Designing an antibody Fv against reactive intermediate/imine deaminase

The target is a reactive intermediate/imine deaminase. The site is a largely acidic surface made of helices, neighbouring loops and the C-terminal tail of the chain shown.

Target sequence: MNSKKKIDTGGAVMGPYSPGISVKDHIWLSGQIDISQDGIEEQTKGTLTKIDGLLEAAGSSREDLVKVTVLMTDIGFYSTINEVYSEWLGDAMPPARAAYAVRDLPAGALVEIVCEAFRGSGVNES

Starting Fv: VH: QVQLQESGPGLVKPSETLSLTCTVSGFSVSDNNLHWVRQAPGKGLEWLGVIFRTGSTKYNTPFTSRLTISVDTSKNQFSLKLSSVTAADTAVYYCARGLGNNKAHWGQGTLVTVSS VL: EIVLTQSPDFQSVTPKEKVTITCRASQSVFSRLHWYQQKPDQSPKLLIKHASTLESGIPSRFSGSGSGTDFTLTINSLEAEDAATYYCQQSNTYPYTFGQGTKLEIK

Structure prediction before any mutation:
Amino acid sequence: MNSKKKIDTGGAVMGPYSPGISVKDHIWLSGQIDISQDGIEEQTKGTLTKIDGLLEAAGSSREDLVKVTVLMTDIGFYSTINEVYSEWLGDAMPPARAAYAVRDLPAGALVEIVCEAFRGSGVNES
Amino acid sequence: QVQLQESGPGLVKPSETLSLTCTVSGFSVSDNNLHWVRQAPGKGLEWLGVIFRTGSTKYNTPFTSRLTISVDTSKNQFSLKLSSVTAADTAVYYCARGLGNNKAHWGQGTLVTVSS
Amino acid sequence: EIVLTQSPDFQSVTPKEKVTITCRASQSVFSRLHWYQQKPDQSPKLLIKHASTLESGIPSRFSGSGSGTDFTLTINSLEAEDAATYYCQQSNTYPYTFGQGTKLEIK
């Protein structure tokens, strides 16, 4: 029962990777970006919406996130990203998180968000 | 044990400010997003707003000019102020946490009547 | 704003019957839809979280299903104590919103 299962919502990929992989209840999502939006606020919102879609396809939800890594091309984006992220996360227990700036992201994206989840972990919170 | 308790005046005059405090135990106001909801007599539930763990707030659209939600971490309390009240603001007011996660907890509610 | 429309507004039901209440969202809320029970003069009580997860301490006769825009609360064998008003609530998008409520009475 340790088979890898591909998580896919039909989006385009730009290289040799799966949009997500699950093994049992462990979920790893490839980094998501949304270059269809202008500006950091809208790219962050669009990126998080894509993450919601992948989590749902994996039988999971943002409540099940255990680790989030936020990559940005300018540390000056941090406060805007954090505000959008915090509202999106809502009342869920915040996952472990890293956030840092990088020189460039794929396709000229301003933000990329990488997620890991454990299916069902958010609904079993004490 | 998680508990939330609303307190404040039960009667408020029109045009004045409605002010309520929620005292909590069993969790920290600084670690939770905290909500206010109201219910007019015989009517449904209406979400008023939230104060996030970060201190920022989000208010339901009709209330953006009149509503303030704030937190007092030293007393483990959070509060609601609604200015310029009318009879339409007569309702049971609830404080709550966790309306978007697995463990929603509500106070018992307090009736506030707006009348001369 | 996401509008939640419940159906029916009111239902008078016989004990032991199966009761179904629906909630339709004006746009997708994924599975971020919760069900509450409210008895007279009481605060709302969480029954079902995230569309289908039964809250601890809630009788197994309650169940929830659905995702996206269409959701259902089911009471499989109604008991007298289930007379109450039921609300759906979404937590996908601010402002959080509630359905208008469904009042169940016992015949």
């Amino acid at each position: 029962m340790n088979s890898k299962k591909k998580i896919d919502t039909g989006g385009a990929v730009m290289g040799p990777y799966s949009p997500g992989i699950s093994v049992k209840d462990h979920i790893w999502l490839s980094g998501q970006i949304d270059i269809s939006q202008d500006g950091i606020e809208e790219q962050t919102k669009g990126t998080l919406t894509k993450i919601d879609g992948l989590l749902e396809a994996a039988g999971s939800s943002r409540e099940d996130l255990v680790k989030v890594t936020v990559l940005m091309t300018d540390i000056g984006f941090y406060s805007t990203i954090n505000e959008v992220y915090s509202e999106w996360l809502g009342d869920a227990m915040p996952p472990a998180r890293a956030a840092y700036a990088v020189r460039d992201l794929p396709a000229g994206a301003l933000v990329e968000i990488v997620c890991e989840a454990f299916r069902g972990s958010g609904v079993n919170e004490s | 044990q998680v508990q939330l308790q609303e307190s404040g005046p039960g009667l408020v005059k029109p045009s004045e400010t409605l002010s309520l405090t929620c005292t909590v135990s069993g969790f920290s106001v600084s670690d939770n997003n905290l909500h206010w909801v109201r219910q007019a007599p015989g009517k449904g539930l209406e979400w008023l707003g939230v104060i996030f763990r970060t201190g920022s707030t989000k208010y339901n659209t009709p209330f953006t000019s009149r509503l303030t939600i704030s937190v007092d971490t030293s007393k483990n309390q959070f509060s609601l102020k609604l200015s310029s009240v009318t009879a339409a603001d007569t309702a049971v007011y609830y404080c709550a946490r966790g309306l978007g996660n697995n463990k929603a907890h509500w106070g018992q509610g307090t009736l506030v009547t707006v009348s001369s | 704003e996401i509008v939640l429309t419940q159906s029916p507004d009111f239902q008078s039901v016989t004990p032991k019957e199966k009761v179904t209440i629906t909630c339709r969202a004006s746009q997708s809320v994924f599975s971020r839809l919760h069900w509450y029970q409210q008895k007279p003069d009481q605060s709302p009580k969480l029954l079902i979280k995230h569309a289908s997860t039964l809250e601890s301490g809630i009788p197994s006769r309650f169940s929830g299903s659905g995702s996206g825009t269409d959701f259902t609360l089911t009471i499989n064998s109604l008991e007298a104590e289930d007379a109450a008003t039921y609300y759906c609530q979404q937590s996908n998008t601010y402002p959080y919103t509630f359905g208008q409520g469904t009042k169940l009475e016992i015949k």

All structures and effects on binding here are computed, not measured, and may be mistaken. Numbering runs sequentially along each chain, and antibody residues are marked heavy or light.

At the start, the heavy chain gathers around target Asp91 and reaches the tail at Gly122 and Glu125. The light chain faces target Asp52, Glu56, Arg62 and Glu63, and both chains meet target Glu87. Each mutant is made from and compared with the current lead, initially this Fv.

1. Heavy Asn102 to Val with light Phe30 to Tyr leaves predicted affinity about the same. In CDR-H3, valine trades a hydrogen bond to the target Gly122 backbone for packing against Val123. In CDR-L1, tyrosine keeps contact with target Glu56 but loses Asp52. Neither mutation is kept.

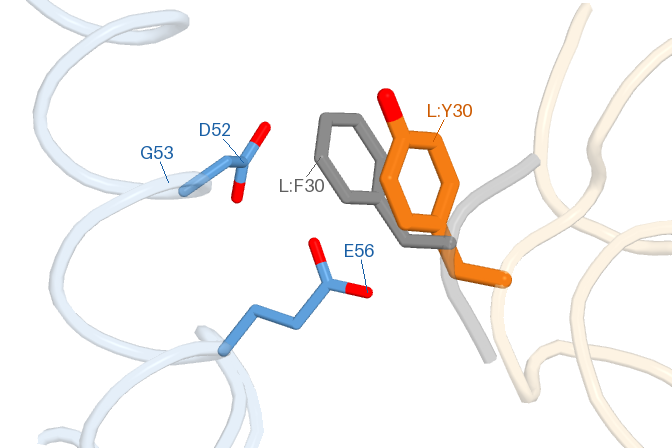
Light Phe30 to Tyr, with the old side chain gray, the new one orange, and target Asp52, Gly53 and Glu56 blue. Here and below, any dashes link polar atoms that lie close in one sampled model; only those that persist from model to model count as bonds in the text.

2. Heavy Lys103 to Tyr with light Lys49 to Phe is predicted to bind far worse. The CDR-H3 lysine lies against target Glu125, while the light framework lysine has no steady partner. The mutant cannot be placed reliably, but removing two positive charges plausibly suits this acidic site poorly.

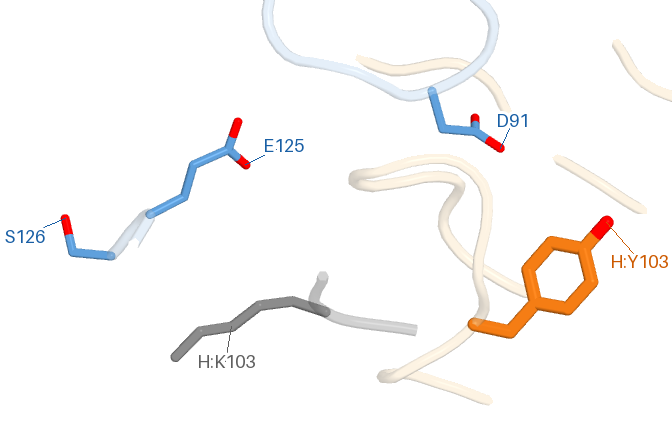
Heavy Lys103 to Tyr, laid onto the earlier pose, with target Asp91, Glu125 and Ser126.

3. Heavy Asn101 to Val with heavy Asn102 to Asp is predicted to impair binding. These CDR-H3 amides hydrogen bond to the target backbone at Asp91 and Gly122, respectively. Neither new side chain can donate such a bond, though without a trustworthy pose that explanation is tentative.

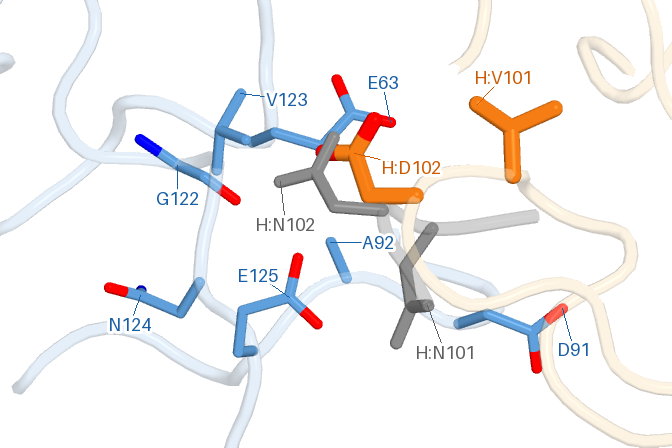
Heavy Asn101 to Val and Asn102 to Asp near target Asp91 and Gly122 through Glu125.

4. Light Phe30 to Tyr alone makes no appreciable difference to predicted binding. The ring again holds target Glu56 and gives up Asp52. The hydroxyl seems to offer nothing, and phenylalanine stays.

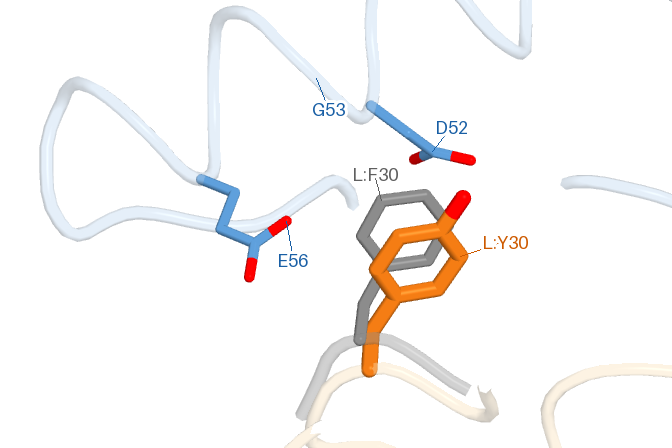
Light Phe30 to Tyr beside target Asp52, Gly53 and Glu56.

5. With heavy Asn102 to Asp alone, predicted affinity is lower. No reliable pose emerges. Valine lost the bond to target Gly122 without apparent cost in mutant 1, so the likelier problem is a negative charge near target Glu125.

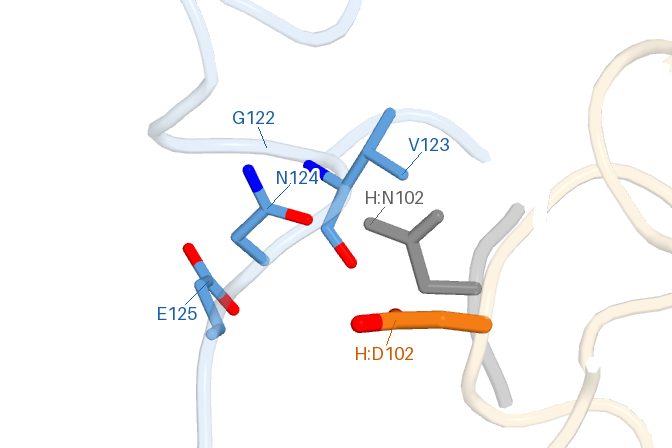
Heavy Asn102 to Asp beside target Gly122 through Glu125.

6. Heavy Leu99 to His is predicted to improve binding and becomes the current lead. This CDR-H3 position loses its backbone hydrogen bond to target Asp91 and now only grazes it. Heavy Gly100 and Asn101 also lose bonds to that aspartate, and heavy Arg53 loses one to target Gly90. In exchange, heavy Asn101 bonds to the target backbone at Glu63 and Met93, and heavy Arg97 at Ser126. The benefit appears indirect, through a reseating of the loop.

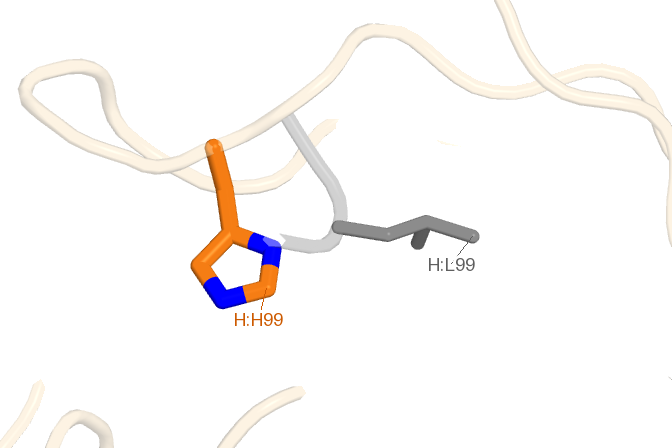
Heavy Leu99 to His, with the old binder laid onto the new pose and no target residue near enough to draw.

7. Light Asn92 to His with light Tyr94 to Phe is predicted to bind better, and both CDR-L3 mutations are carried forward. Histidine keeps the hydrogen bond to target Arg62 and adds another through its own backbone, while phenylalanine still rests on target Glu87. Nearby, light Ser31 gains bonds to target Glu56, and light Phe30 reaches target Gly53. The light chain seems to fit more closely, but the credit cannot be divided.

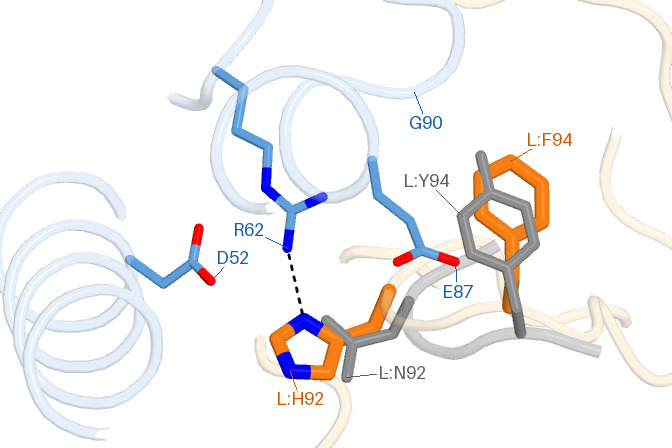
Light Asn92 to His and Tyr94 to Phe with target Asp52, Arg62, Glu87 and Gly90.

8. Heavy Gly98 to Lys with light Tyr96 to Asn is predicted to diminish binding. In CDR-H3, lysine presses against target Asp91, which glycine only brushed. In CDR-L3, asparagine loses the ring's faint contact with target Gly90 and Asp91. Heavy Arg97, Asn101 and Asn102 lose hydrogen bonds to the target's tail, which may outweigh the new packing.

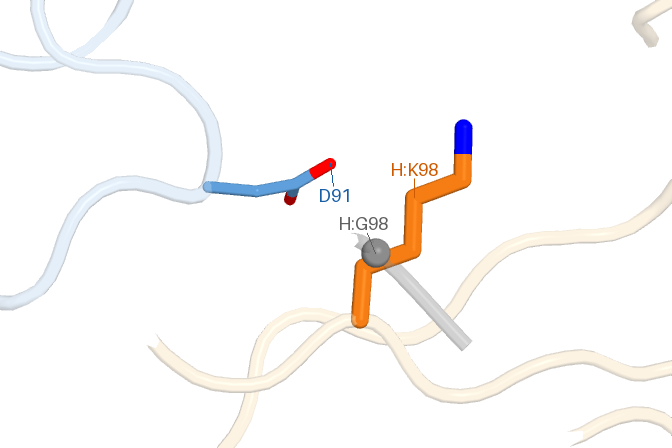
Heavy Gly98 to Lys beside target Asp91.

9. Together, heavy Asn33 to Thr, Phe52 to Gln and Lys103 to Arg are predicted to boost binding, and all join the current lead. In CDR-H1, threonine drops the bond to target Gly90 but keeps the one to Asp91 and packs against it. In CDR-H2, glutamine hydrogen bonds to target Ser86, which the ring only skimmed. Heavy Arg53 gains a bond to the target Asp91 backbone, while heavy Arg103 reproduces lysine's contacts. This mutant alone cannot say which mutation matters.

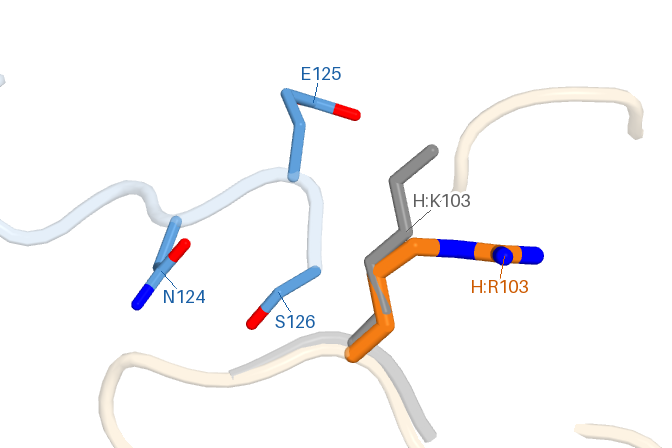
Heavy Lys103 to Arg alongside target Asn124, Glu125 and Ser126.

10. Returning heavy Arg103 to Lys leaves predicted affinity essentially unchanged. Both residues lie along target Glu125 and Ser126 and pair backbone to backbone with the serine, and heavy Asn101 adds a bond to target Asn124. Arginine stays, but the previous gain probably arose at heavy position 33, 52 or both.

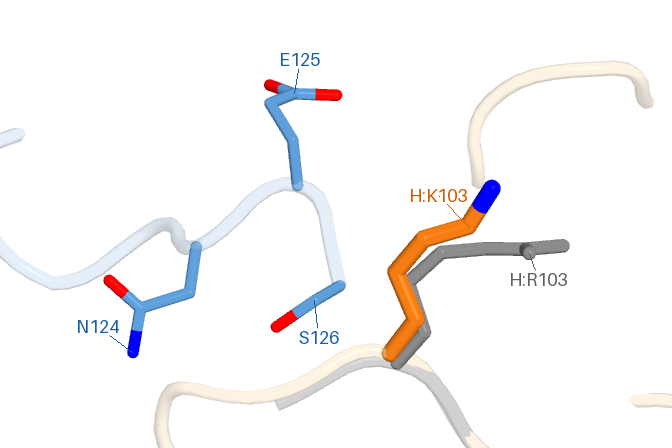
Heavy Arg103 to Lys alongside target Asn124, Glu125 and Ser126.

11. For heavy Gly100 to Asp with light Tyr96 to Asn, predicted affinity is lower. Where glycine made only glancing contact, aspartate packs against target Glu63 and Gly122 and bonds to the backbones of Asp91 and Met93. However, light Asn96 has no steady partner, and heavy Asn101 and Asn102 lose bonds to target Gly122 and Asn124. An acid among acids may be costly, though the missing tyrosine could also contribute.

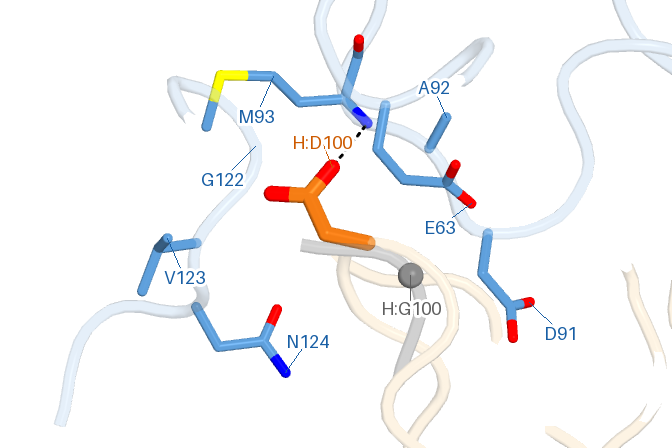
Heavy Gly100 to Asp among target Glu63, Asp91, Met93 and Gly122.

12. Heavy Gly98 to Leu, heavy Arg103 to Gly and light Tyr96 to Leu are predicted to impair binding severely. There is no dependable pose to read. Glycine removes the side chain that lay along the target's tail, and the leucines may sit badly beside the charged target Asp91.

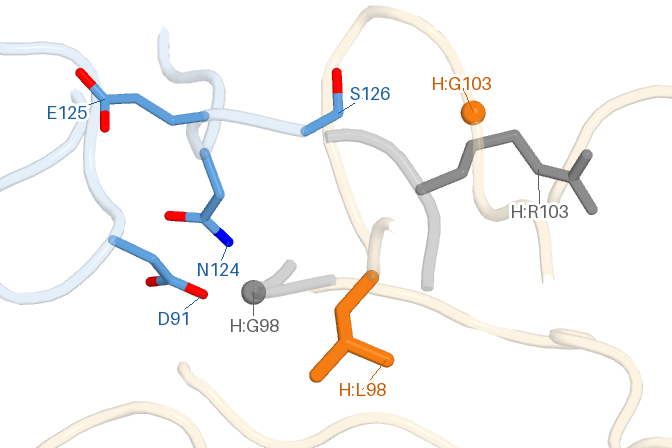
Heavy Arg103 to Gly and Gly98 to Leu with target Asp91 and Asn124 through Ser126.

13. Reverting heavy Thr33 to Asn is predicted to diminish binding, which supports a role for threonine in mutant 9. Asparagine retains both the bond and the packing at target Asp91 and even recovers the bond to target Gly90, so the contacts do not explain the preference.

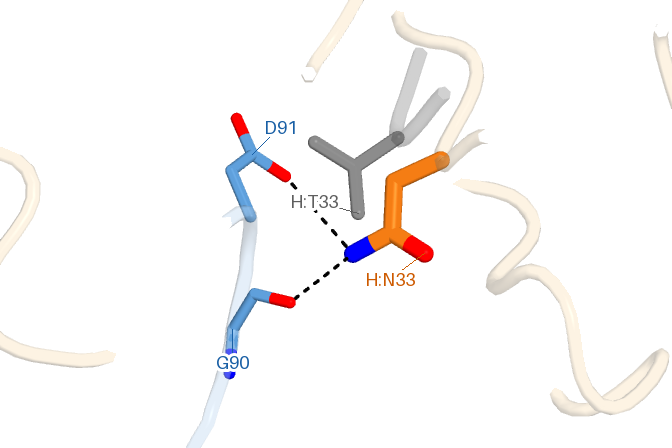
Heavy Thr33 to Asn beside target Gly90 and Asp91.

14. Heavy Ser56 to Thr with light Phe94 to Ser is predicted to bind worse. The CDR-H2 position has no steady target contact either way. The light serine abandons the ring's packing against target Glu87 and Gly90, and heavy Gln52 loses its bond to target Ser86. Loss of the ring is the likelier cause, although it is not tested alone.

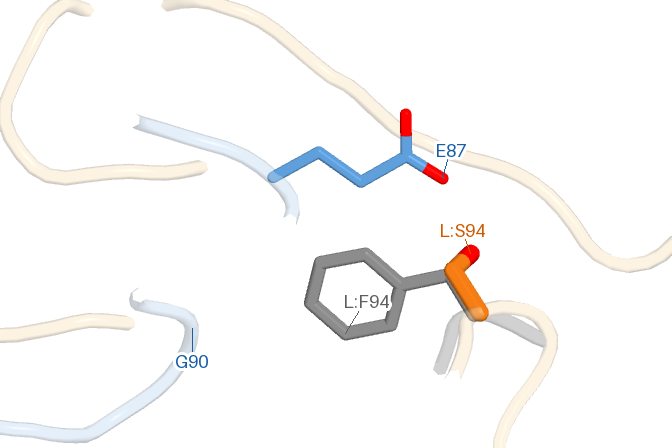
Light Phe94 to Ser beside target Glu87 and Gly90.

15. Light Ser91 to Thr with light Tyr96 to Arg gives lower predicted affinity. In CDR-L3, threonine loses a marginal contact with target Arg62, while arginine forms a salt bridge to target Asp91. That bridge apparently cannot compensate as heavy Gln52, Asn101 and Asn102 lose bonds to target Ser86, Gly122 and Asn124, respectively.

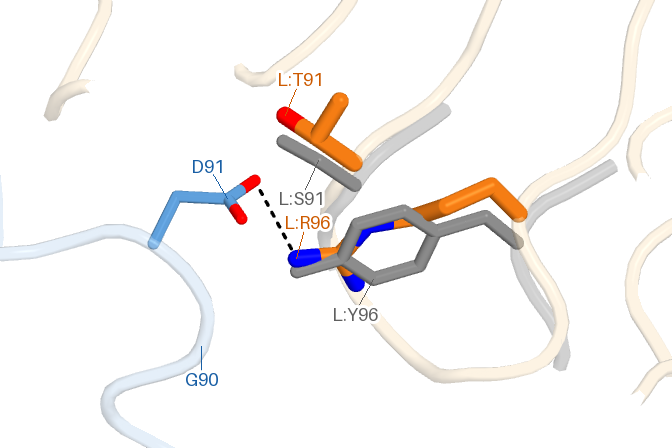
Light Tyr96 to Arg and Ser91 to Thr near target Gly90 and Asp91.

16. Heavy Gly100 to Tyr is predicted to impair binding. The ring settles against target Met93, and the heavy His99 backbone bonds to target Asp91. Yet the same tail bonds disappear as in mutant 11, suggesting that a side chain here, acidic or aromatic, disturbs the shape of CDR-H3.

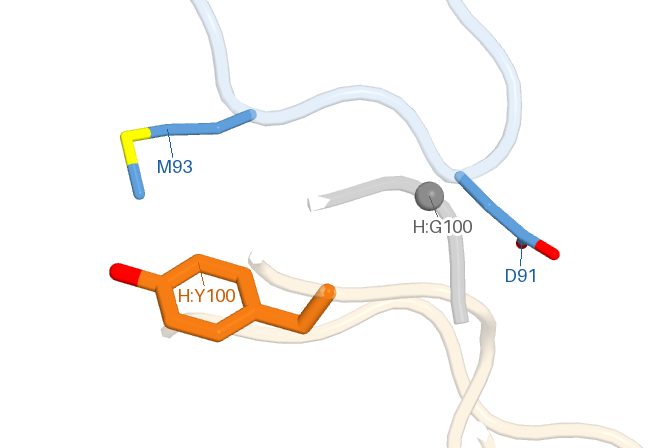
Heavy Gly100 to Tyr near target Asp91 and Met93, with the old binder laid onto the new pose.

17. Light Phe30 to Asn is predicted to bind worse. The ring covers target Thr49, Asp52, Gly53 and Glu56, whereas asparagine scarcely reaches the two acids. Light His92 also loses a bond to target Arg62. Since tyrosine was tolerated earlier, this helix face seems to favor a broad aromatic side chain.

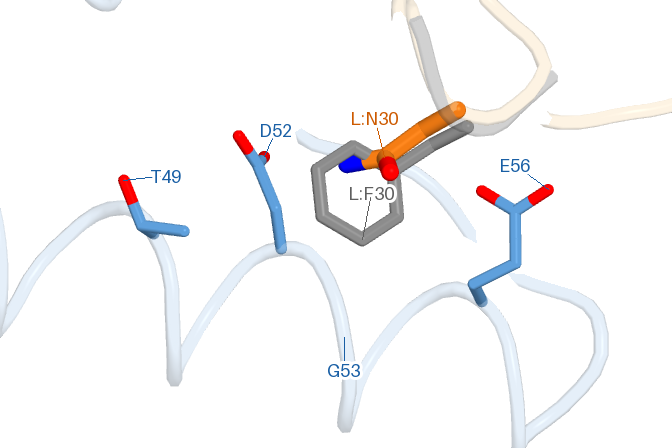
Light Phe30 to Asn against target Thr49, Asp52, Gly53 and Glu56.

The best design is mutant 9, whose predicted affinity is far higher than that of the starting Fv and whose interface is confidently modelled. It carries heavy Asn33 to Thr, Phe52 to Gln, Leu99 to His and Lys103 to Arg, plus light Asn92 to His and Tyr94 to Phe.

Final Fv: VH: QVQLQESGPGLVKPSETLSLTCTVSGFSVSDNTLHWVRQAPGKGLEWLGVIQRTGSTKYNTPFTSRLTISVDTSKNQFSLKLSSVTAADTAVYYCARGHGNNRAHWGQGTLVTVSS VL: EIVLTQSPDFQSVTPKEKVTITCRASQSVFSRLHWYQQKPDQSPKLLIKHASTLESGIPSRFSGSGSGTDFTLTINSLEAEDAATYYCQQSHTFPYTFGQGTKLEIK

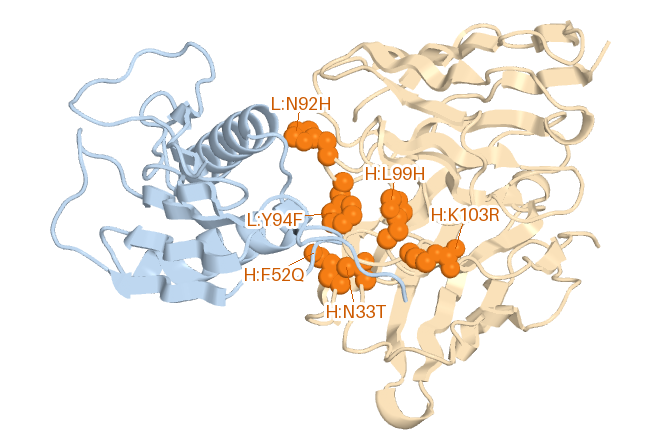
The final complex, with the target pale blue, the binder pale orange and side chains that differ from the start as orange spheres.

On the heavy chain, the predictions favor hydrogen bond donors around target Asp91, namely heavy Thr33, His35 and Arg53. Heavy Gln52 meets target Ser86, and heavy Lys58 pairs with target Glu87. Histidine is preferred to leucine at heavy 99, probably for loop shape. The target's tail is held by heavy Arg97, Asn101 and Asn102, with either lysine or arginine at heavy 103.

On the light chain, they favor aromatic rings at positions 30 and 94, with light Ser31 and His92 bonding to target Glu56 and Arg62, and light Arg32 and His50 engaging target Glu63.

They argue against aspartate at heavy 102, bulk at heavy 100 and a small polar residue at light 30. On the weaker evidence of combined mutations, they also favor keeping heavy Gly98, light Tyr96 and the positive charge at heavy 103. New contacts near target Asp91 repeatedly fail to improve predicted binding when CDR-H3 gives up hydrogen bonds to the tail.